The binder, a nanobody, covers a run of β-strand, a helical stretch and the neighboring loops on a NIPSNAP domain-containing protein from Micromonosporaceae.

Target: MITCVVHYTIDPEQIAAFERFAREWMRLVAKHGGVHHGYFLPAEGASDKAEALFSFESLAAYERYRALFGHDPEFVAADRIRDESKCVVRYERTFMRPLLPAG

Starting binder: QVQLQESGGGLVQAGSSLRLACAATGSISSIYSMGWYRQAPGKQRGMVAIILNNGGTDYADSVKGRFTISRDNAKNTVYLQMNSLKPEDTATYYCHAELEYRYGRTYINAFYWGQGTQVTVSS

Predicted starting complex, target first:
């Protein structure tokens, strides 16, 4: 199992659009065989940082999932939310081995 | 840094065609996607067409069958062929790109916008 950790720099003025974007991506990850661990939004501290974590069986499984991003209208629609609103300034992805609580 | 430079806008009569071009220059690594968005006064910016590095495309319903997006990877340039133009196509057209940079095990995606080019379609 491999976990993708996404570090977002967002526009705080567009938090509602970022939430809509995030809800679509949580659904799409689950639909396509991943496990989404949630989005984590600003509360205290920096107002322009958010985190998301999701996992797949392997990096190869993640790469097959990513290959859908231009051929599946739902992924394109999710990216439209982000791009029309400019809610994401940039994002970074790293891949980590998960150590999750039992259960 | 990356700059997006639009060209090809102008004033035309309804039914005419225009071809927009957008060239990406600067520290180009991997262009994940390029596309066109438009905004008329008092309206929200909306997607017109996008093309991904894997060849996938999508269009707004209002332009399907009339507009065609294409890309020249050697020139890092995207084109929008706009046929059968209508007055409702009048807007500022903005080029958009998502670039992907890799630094070791980290992938960084950044977004760039052009300054916009005006398209005006008179009846």
């Amino acid at each position: 199992m491999i976990t993708c950790v996404v570090h977002y720099t967002i526009d705080p003025e567009q938090i509602a659009a970022f939430e809509r974007f995030a809800r679509e991506w949580m659904r799409l990850v689950a639909k396509h065989g991943g496990v989404h661990h949630g989005y984590f939004l600003p509360a205290e501290g920096a107002s322009d940082k958010a985190e998301a974590l999701f996992s797949f069986e392997s990096l190869a499984a993640y790469e097959r999932y990513r290959a859908l991003f231009g051929h599946d209208p739902e992924f394109v629609a999710a990216d439209r939310i982000r791009d029309e609103s400019k809610c994401v300034v940039r994002y970074e992805r790293t891949f980590m081995r998960p150590l999750l609580p039992a259960g | 840094q990356v700059q997006l430079q639009e060209s090809g806008g102008g004033l035309v009569q309804a039914g005419s065609s225009l071809r927009l071009a957008c060239a990406a220059t600067g520290s180009i690594s991997s262009i994940y996607s390029m596309g066109w968005y438009r905004q008329a006064p008092g309206k929200q910016r909306g997607m017109v067409a996008i093309i991904l590095n894997n060849g996938g495309t999508d269009y707004a319903d209002s332009v399907k069958g009339r507009f065609t997006i294409s890309r020249d990877n050697a020139k890092n340039t995207v084109y929008l062929q706009m046929n059968s133009l209508k007055p409702e196509d009048t807007a500022t057209y903005y080029c958009h790109a998502e670039l992907e940079y890799r630094y070791g095990r980290t992938y960084i995606n950044a977004f760039y916008w052009g300054q916009g080019t005006q398209v005006t379609v008179s009846s």

Numbering is sequential along each chain, not by an antibody scheme. All structures and binding effects come from computation, not experiment. Each mutant changes the binder and is compared with the parent, the best design so far.

## Mutant 1

Problem: D58 in CDR2 rests on target V76, and H96 in CDR3 on target D83. Are D58→N and H96→R likely to harm binding?

Solution: No, they likely help, and both are kept. N58 adds a hydrogen bond to the target's G70 backbone. R96 forms a salt bridge with target D83, despite the like charge of target R82 nearby. Either could explain the gain.

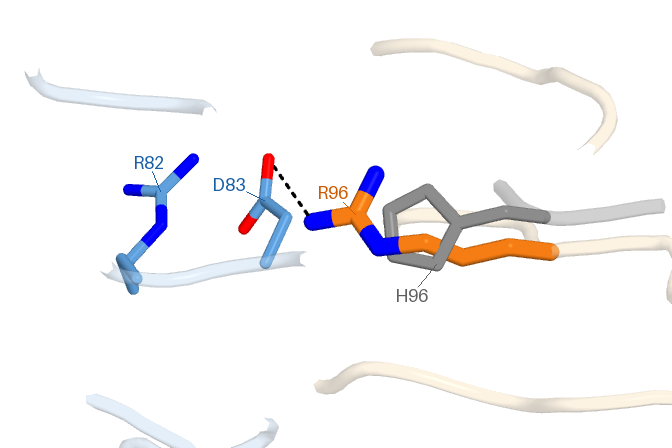
H96→R beside target R82 and D83, with the old side chain gray, the new one orange and target residues blue. Throughout, dashed lines are the polar contacts of just the one model drawn; a bond that most other predictions lack is treated as absent in the text.

## Mutant 2

Problem: Y32 in CDR1 lies against target R66, while N109 in CDR3 hydrogen-bonds to target Y91 and pairs with its backbone. Good or bad for binding: Y32→M with N109→D?

Solution: Neither, by prediction, so the parent stays. D109 gains salt bridges to target R66 and R93, perhaps offset as M32 loses contact and binder E98 loses its bridge to target R82.

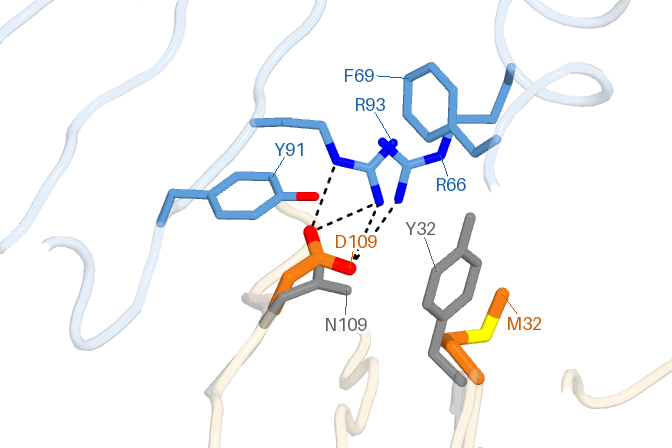
N109→D and Y32→M with target R66, F69, Y91 and R93.

## Mutant 3

Problem: Y107 in CDR3 pairs with the target's R93 backbone and leans on target R93 and F95; N109 holds target Y91. What do Y107→L and N109→F do to affinity?

Solution: They reduce predicted affinity and are dropped. Backbone pairing survives, but L107 loses the ring's packing and F109 the side-chain hydrogen bond. Either loss may matter.

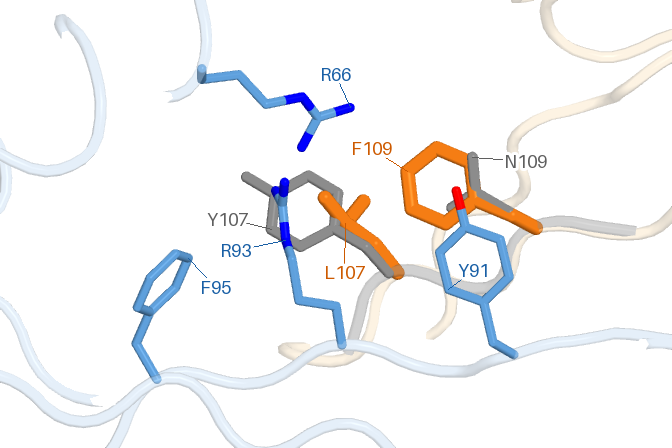
N109→F and Y107→L with target R66, Y91, R93 and F95.

## Mutant 4

Problem: Y107 and N109 line the target strand at R93 and Y91. Are Y107→N and N109→D likely to be harmful?

Solution: Yes, likely very harmful, and neither is kept. The mutant cannot be placed reliably on the target. Since mutant 2 tolerates D109, suspicion falls on the missing tyrosine.

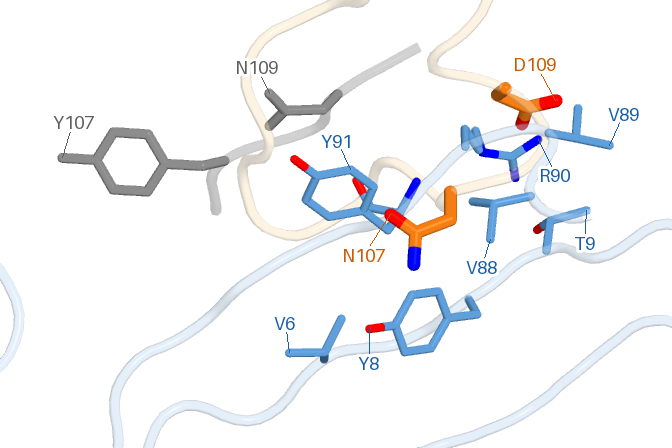
Y107→N and N109→D laid onto the parent's pose, near target V88, V89, R90 and Y91.

## Mutant 5

Problem: N54 in CDR2 hydrogen-bonds to the target's F69 backbone, and R96 bridges to target D83. Good or bad: N54→G with R96→P?

Solution: Bad for predicted binding, so the parent stays. Neither new residue holds a lasting contact, and proline may also strain the base of CDR3.

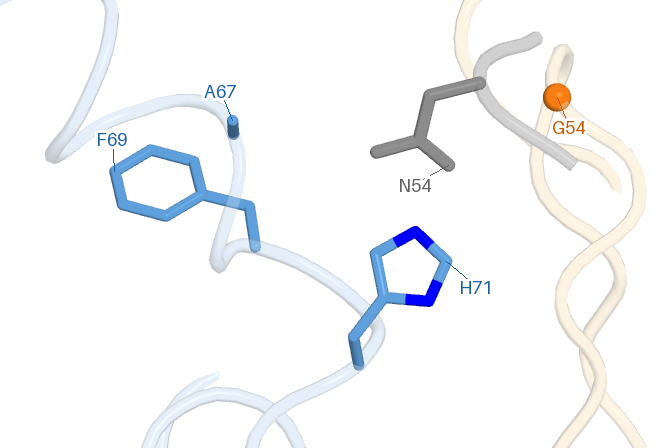
N54→G beside target A67, F69 and H71.

## Mutant 6

Problem: Y32, N54 and N58 meet target R66, F69 and G70/V76 respectively; F111 in CDR3 nestles among target R82, V88 and Y91. How do Y32→L, N54→H, N58→T and F111→I affect affinity?

Solution: Predicted affinity falls sharply, and all are dropped. L32 only grazes its partner, H54 and T58 lose their hydrogen bonds, and I111 reaches only target R82. The damage may be cumulative.

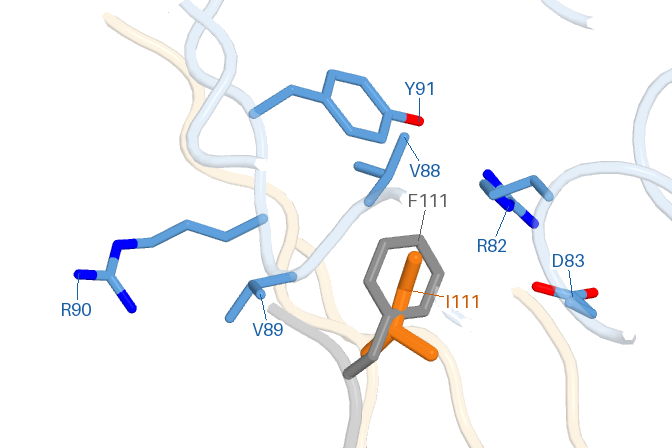
F111→I among target R82, V88 and Y91.

## Mutant 7

Problem: Y32 rests on target R66, and G55 in CDR2 brushes target H71. Are Y32→W and G55→N likely to hurt?

Solution: No, they are likely neutral, and the parent stays. W32 extends to target F69 without evident benefit, while N55 remains peripheral.

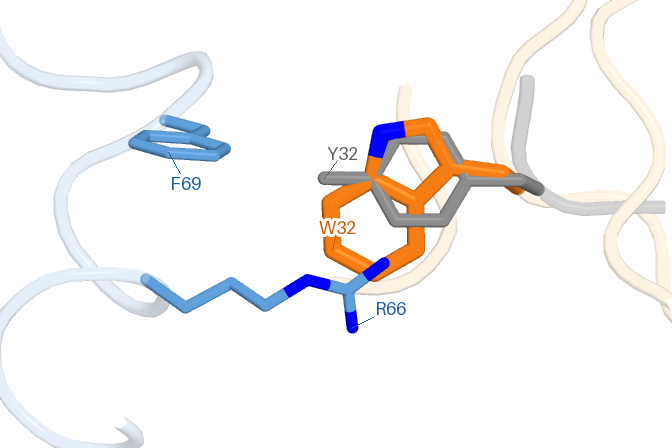
Y32→W with target R66 and F69.

## Mutant 8

Problem: G56 in CDR2 skims target G70 and H71, N58 bonds to target G70, R96 bridges to target D83, and F111 sits against target R82, V88 and Y91. Good or bad: G56→F, N58→H, R96→L and F111→L?

Solution: Neither, as modelled, so none is kept. The bond at 58 and the bridge at 96 disappear, but F56 meets target H71, and L111 retains target R82 and V88 while pairing with the V89 backbone. Gains may balance losses.

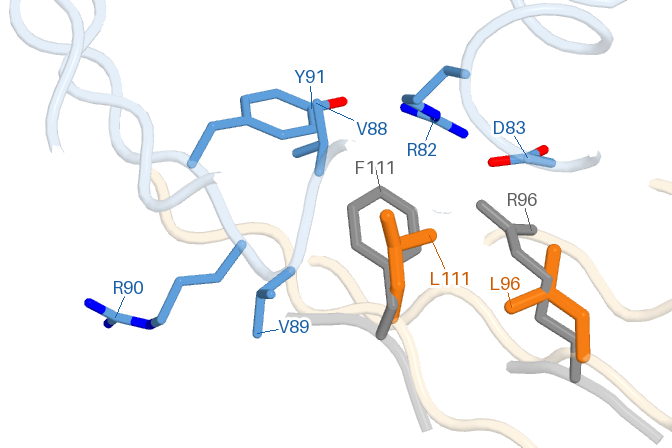
F111→L and R96→L with target R82, D83, V88 and V89.

## Mutant 9

Problem: G56 hardly reaches the target, and N109 bonds to target Y91. What do G56→L and N109→Y do to affinity?

Solution: They leave predicted affinity about level, and the parent stays. L56 contacts target H71. Y109 hydrogen-bonds to target R66 and R93, but binder E100 loses its bridge to R93, suggesting an even trade.

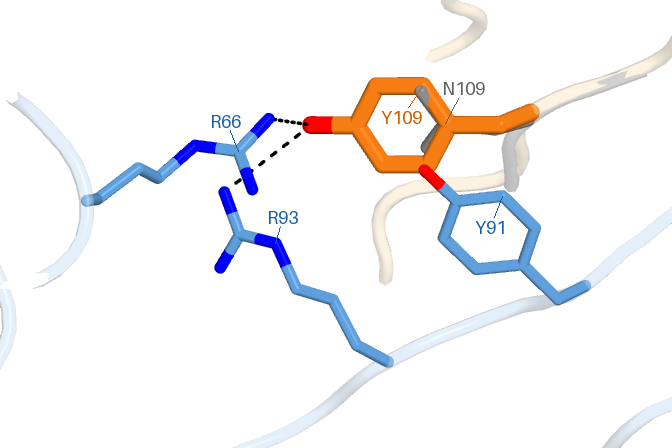
N109→Y with target R66, Y91 and R93.

## Mutant 10

Problem: G56 skirts target H71, while Y107, N109 and F111 follow the target strand from F95 to V88. Are G56→Q, Y107→K, N109→Q and F111→D likely to be harmful?

Solution: Yes, likely harmful, and all are dropped. The binder shifts: Q109 pairs with target R93 instead of Y91, D111 takes over Y91, and Q56 and K107 make little contact. Replacing aromatic rings with charges may let the loop slip.

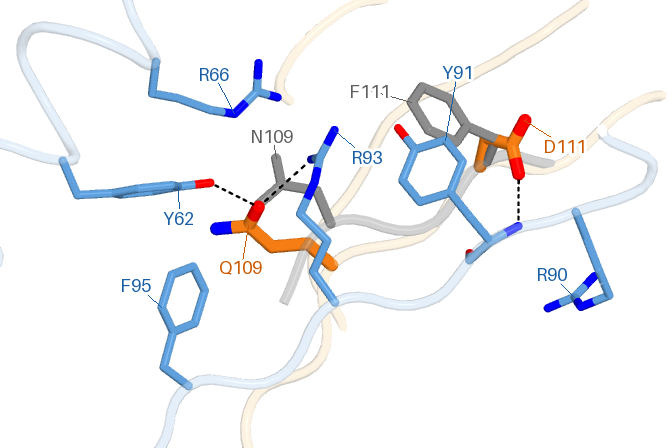
N109→Q and F111→D, with the parent laid onto the mutant's pose, near target Y62, Y91, R93 and F95.

## Mutant 11

Problem: N54 bonds to target F69, and Y107 covers target R93 and F95. Good or bad: N54→T with Y107→D?

Solution: Very bad, by prediction, so the parent stays. No dependable binding position emerges. As in mutant 4, a small polar residue replaces Y107, the likelier cause, though T54 may contribute.

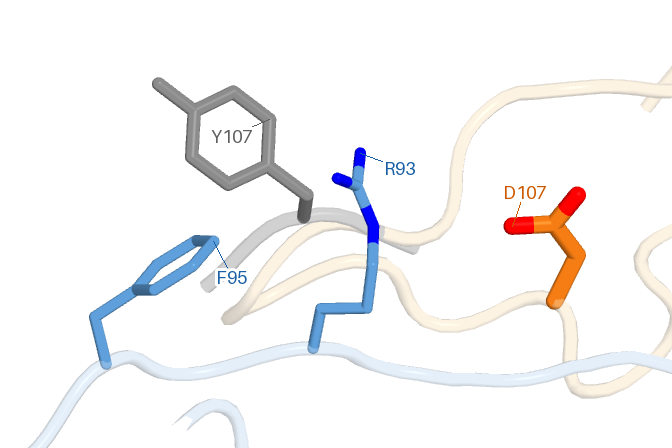
Y107→D laid onto the parent's pose, beside target R93 and F95.

## Mutant 12

Problem: L52 in CDR2 touches target F69 and G70, N54 bonds to target F69, R96 bridges to target D83, and R105 in CDR3 grazes target R93 and T94. How do L52→T, N54→D, R96→H and R105→G affect affinity?

Solution: Predicted affinity hardly moves, and none is kept. T52 loses packing, H96 loses the bridge, and G105 stays marginal. A hydrogen bond from D54 to target H71 may compensate.

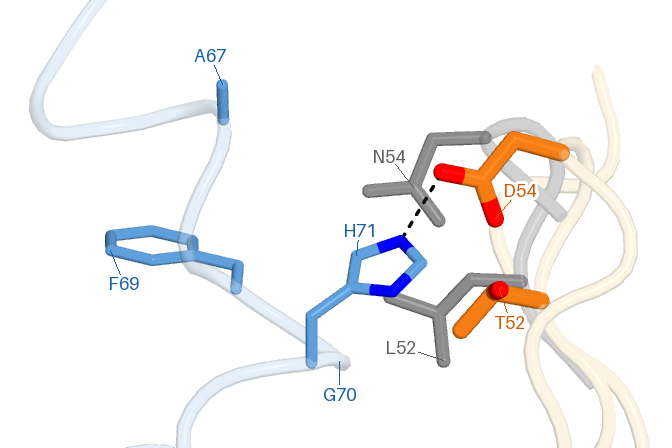
N54→D and L52→T with target F69, G70 and H71.

## Mutant 13

Problem: Y32 meets target R66, N58 holds target G70 and V76, T106 in CDR3 skims target E92 to T94, and F111 contacts target R82, V88 and Y91. Are Y32→W, N58→S, T106→S and F111→G likely to hurt?

Solution: Yes, likely severely, so all are dropped. W32 moves to target F69 and S106 bonds to target E92, but S58 and G111 nearly lose contact. Removing the large side chain at 111 is a plausible cause.

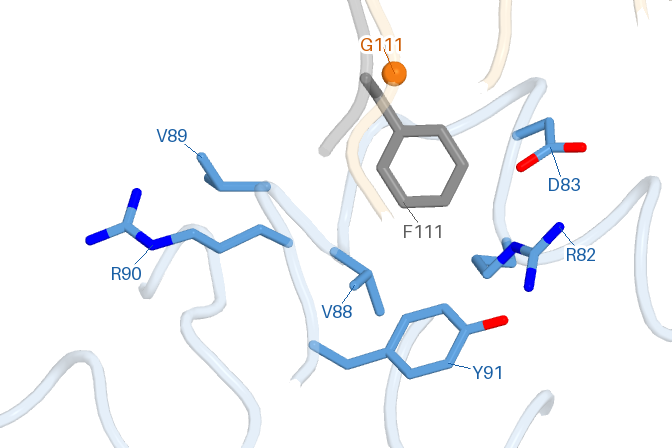
F111→G among target R82, V88, V89 and Y91.

## Mutant 14

Problem: G56 brushes target G70 and H71, and Y101 in CDR3 has no persistent partner. Good or bad: G56→I with Y101→T?

Solution: Good for predicted binding, and this becomes the parent. I56 settles against target G70, while T101 stays unengaged. The new packing may help, but other contacts vanish, including binder N54's bond to target F69, so the explanation is incomplete.

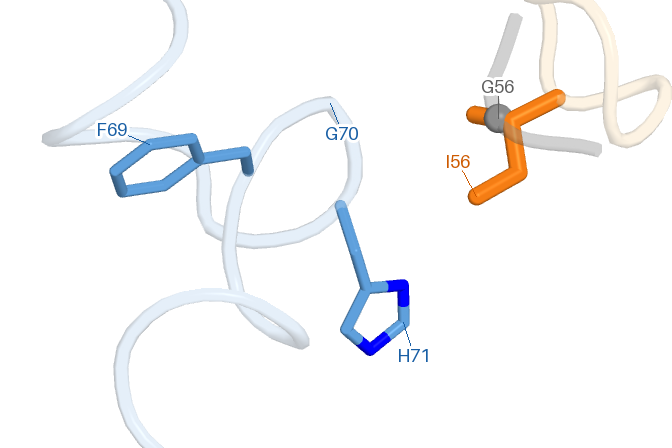
G56→I beside target F69, G70 and H71.

## Mutant 15

Problem: N54 now lacks a steady partner, as does L99 in CDR3. Further along, I108 touches target E92, and A110 skims target V89 and R90. What do N54→D, L99→I, I108→V and A110→T do to affinity?

Solution: They raise predicted affinity, and all are kept. D54 hydrogen-bonds to target H71, V108 and T110 both contact target R90, and I99 remains unengaged. The β-branched V108 and T110 may favor strand pairing, though no change is tested alone.

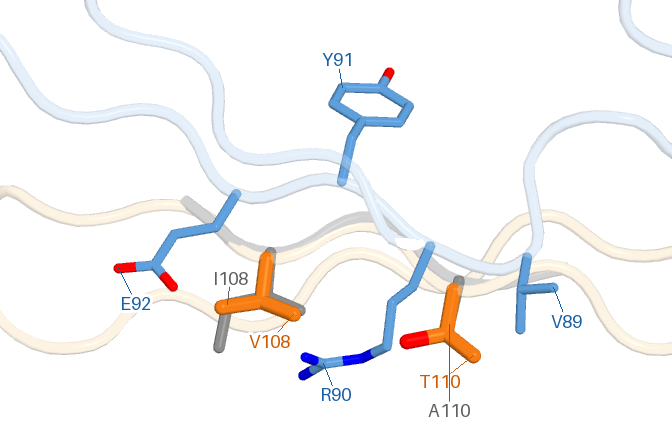
I108→V and A110→T along target V89, R90, Y91 and E92.

## Mutant 16

Problem: N58 holds target G70 and V76, and R96 bridges to target D83. Are N58→Y and R96→H likely to be harmful?

Solution: Yes, likely harmful, so the parent stays. Y58 preserves the contacts, while H96 gives up the bridge. That loss may matter here, but mutants 8 and 12 absorb it, so the tyrosine could also be responsible.

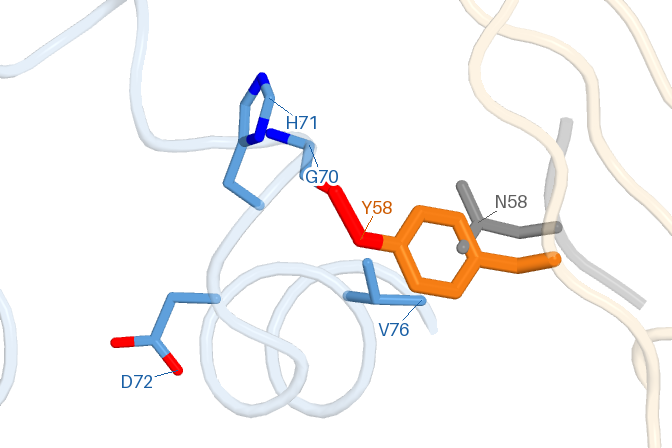
N58→Y with target G70, H71, D72 and V76.

## Mutant 17

Problem: I56 lies on target G70 and H71, and V108 on target R90 and E92. Good or bad: I56→N with V108→T?

Solution: Neither, as computed, and the parent stays. N56 hydrogen-bonds to the target's G70 backbone, perhaps making up for the looser contact of T108.

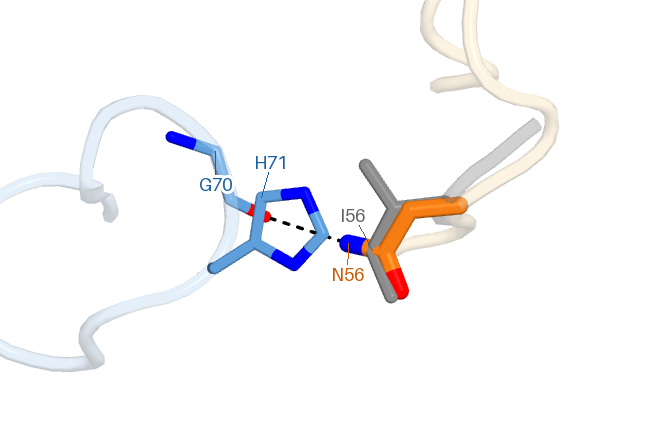
I56→N with target G70 and H71.

## Mutant 18

Problem: L52 touches target G70, and I56 touches target G70 and H71. How do L52→T and I56→T affect affinity?

Solution: Predicted affinity stays similar, and neither is kept. T52 disengages, while T56 hydrogen-bonds to target H71. This loop seems to accept polar contacts as well as hydrophobic ones.

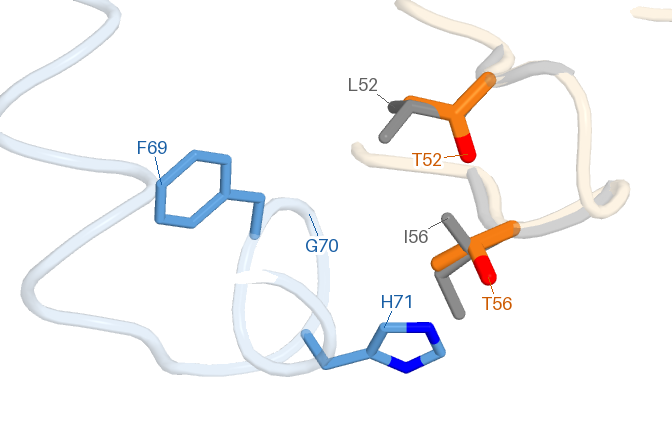
I56→T and L52→T with target F69, G70 and H71.

## What the target wants

The best design is mutant 15, predicted to bind far better than the start, with a confidently modelled interface. It carries N54→D, G56→I, D58→N, H96→R, L99→I, Y101→T, I108→V and A110→T.

Final binder: QVQLQESGGGLVQAGSSLRLACAATGSISSIYSMGWYRQAPGKQRGMVAIILNDGITNYADSVKGRFTISRDNAKNTVYLQMNSLKPEDTATYYCRAEIETRYGRTYVNTFYWGQGTQVTVSS

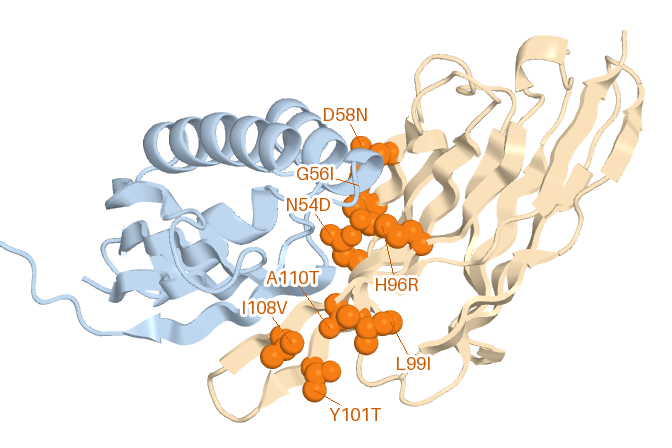
The final complex, with the target pale blue, the binder pale orange and side chains that differ from the start as orange spheres.

The predictions favor a CDR3 that pairs backbone to backbone with target V89, Y91 and R93. Binder 107 appears to need its tyrosine over target R93 and F95, since every mutant replacing it fares worse. Binder 111 suits phenylalanine, or possibly leucine, against target R82 and V88. Position 109 is more forgiving, and β-branched residues fit at 108 and 110.

Around that strand, the favored design places binder R96 against target D83 and retains binder E100 against target R66 and R93. In CDR2, it uses aspartate at 54 for target H71, asparagine at 58 for the target's G70 backbone, and a side chain at 56, hydrophobic or polar, that reaches the same loop.

With the caveat that changes always come in groups, the predictions argue against small or charged residues at binder 107 and 111, isoleucine at 111, proline at 96, and serine or threonine at 58.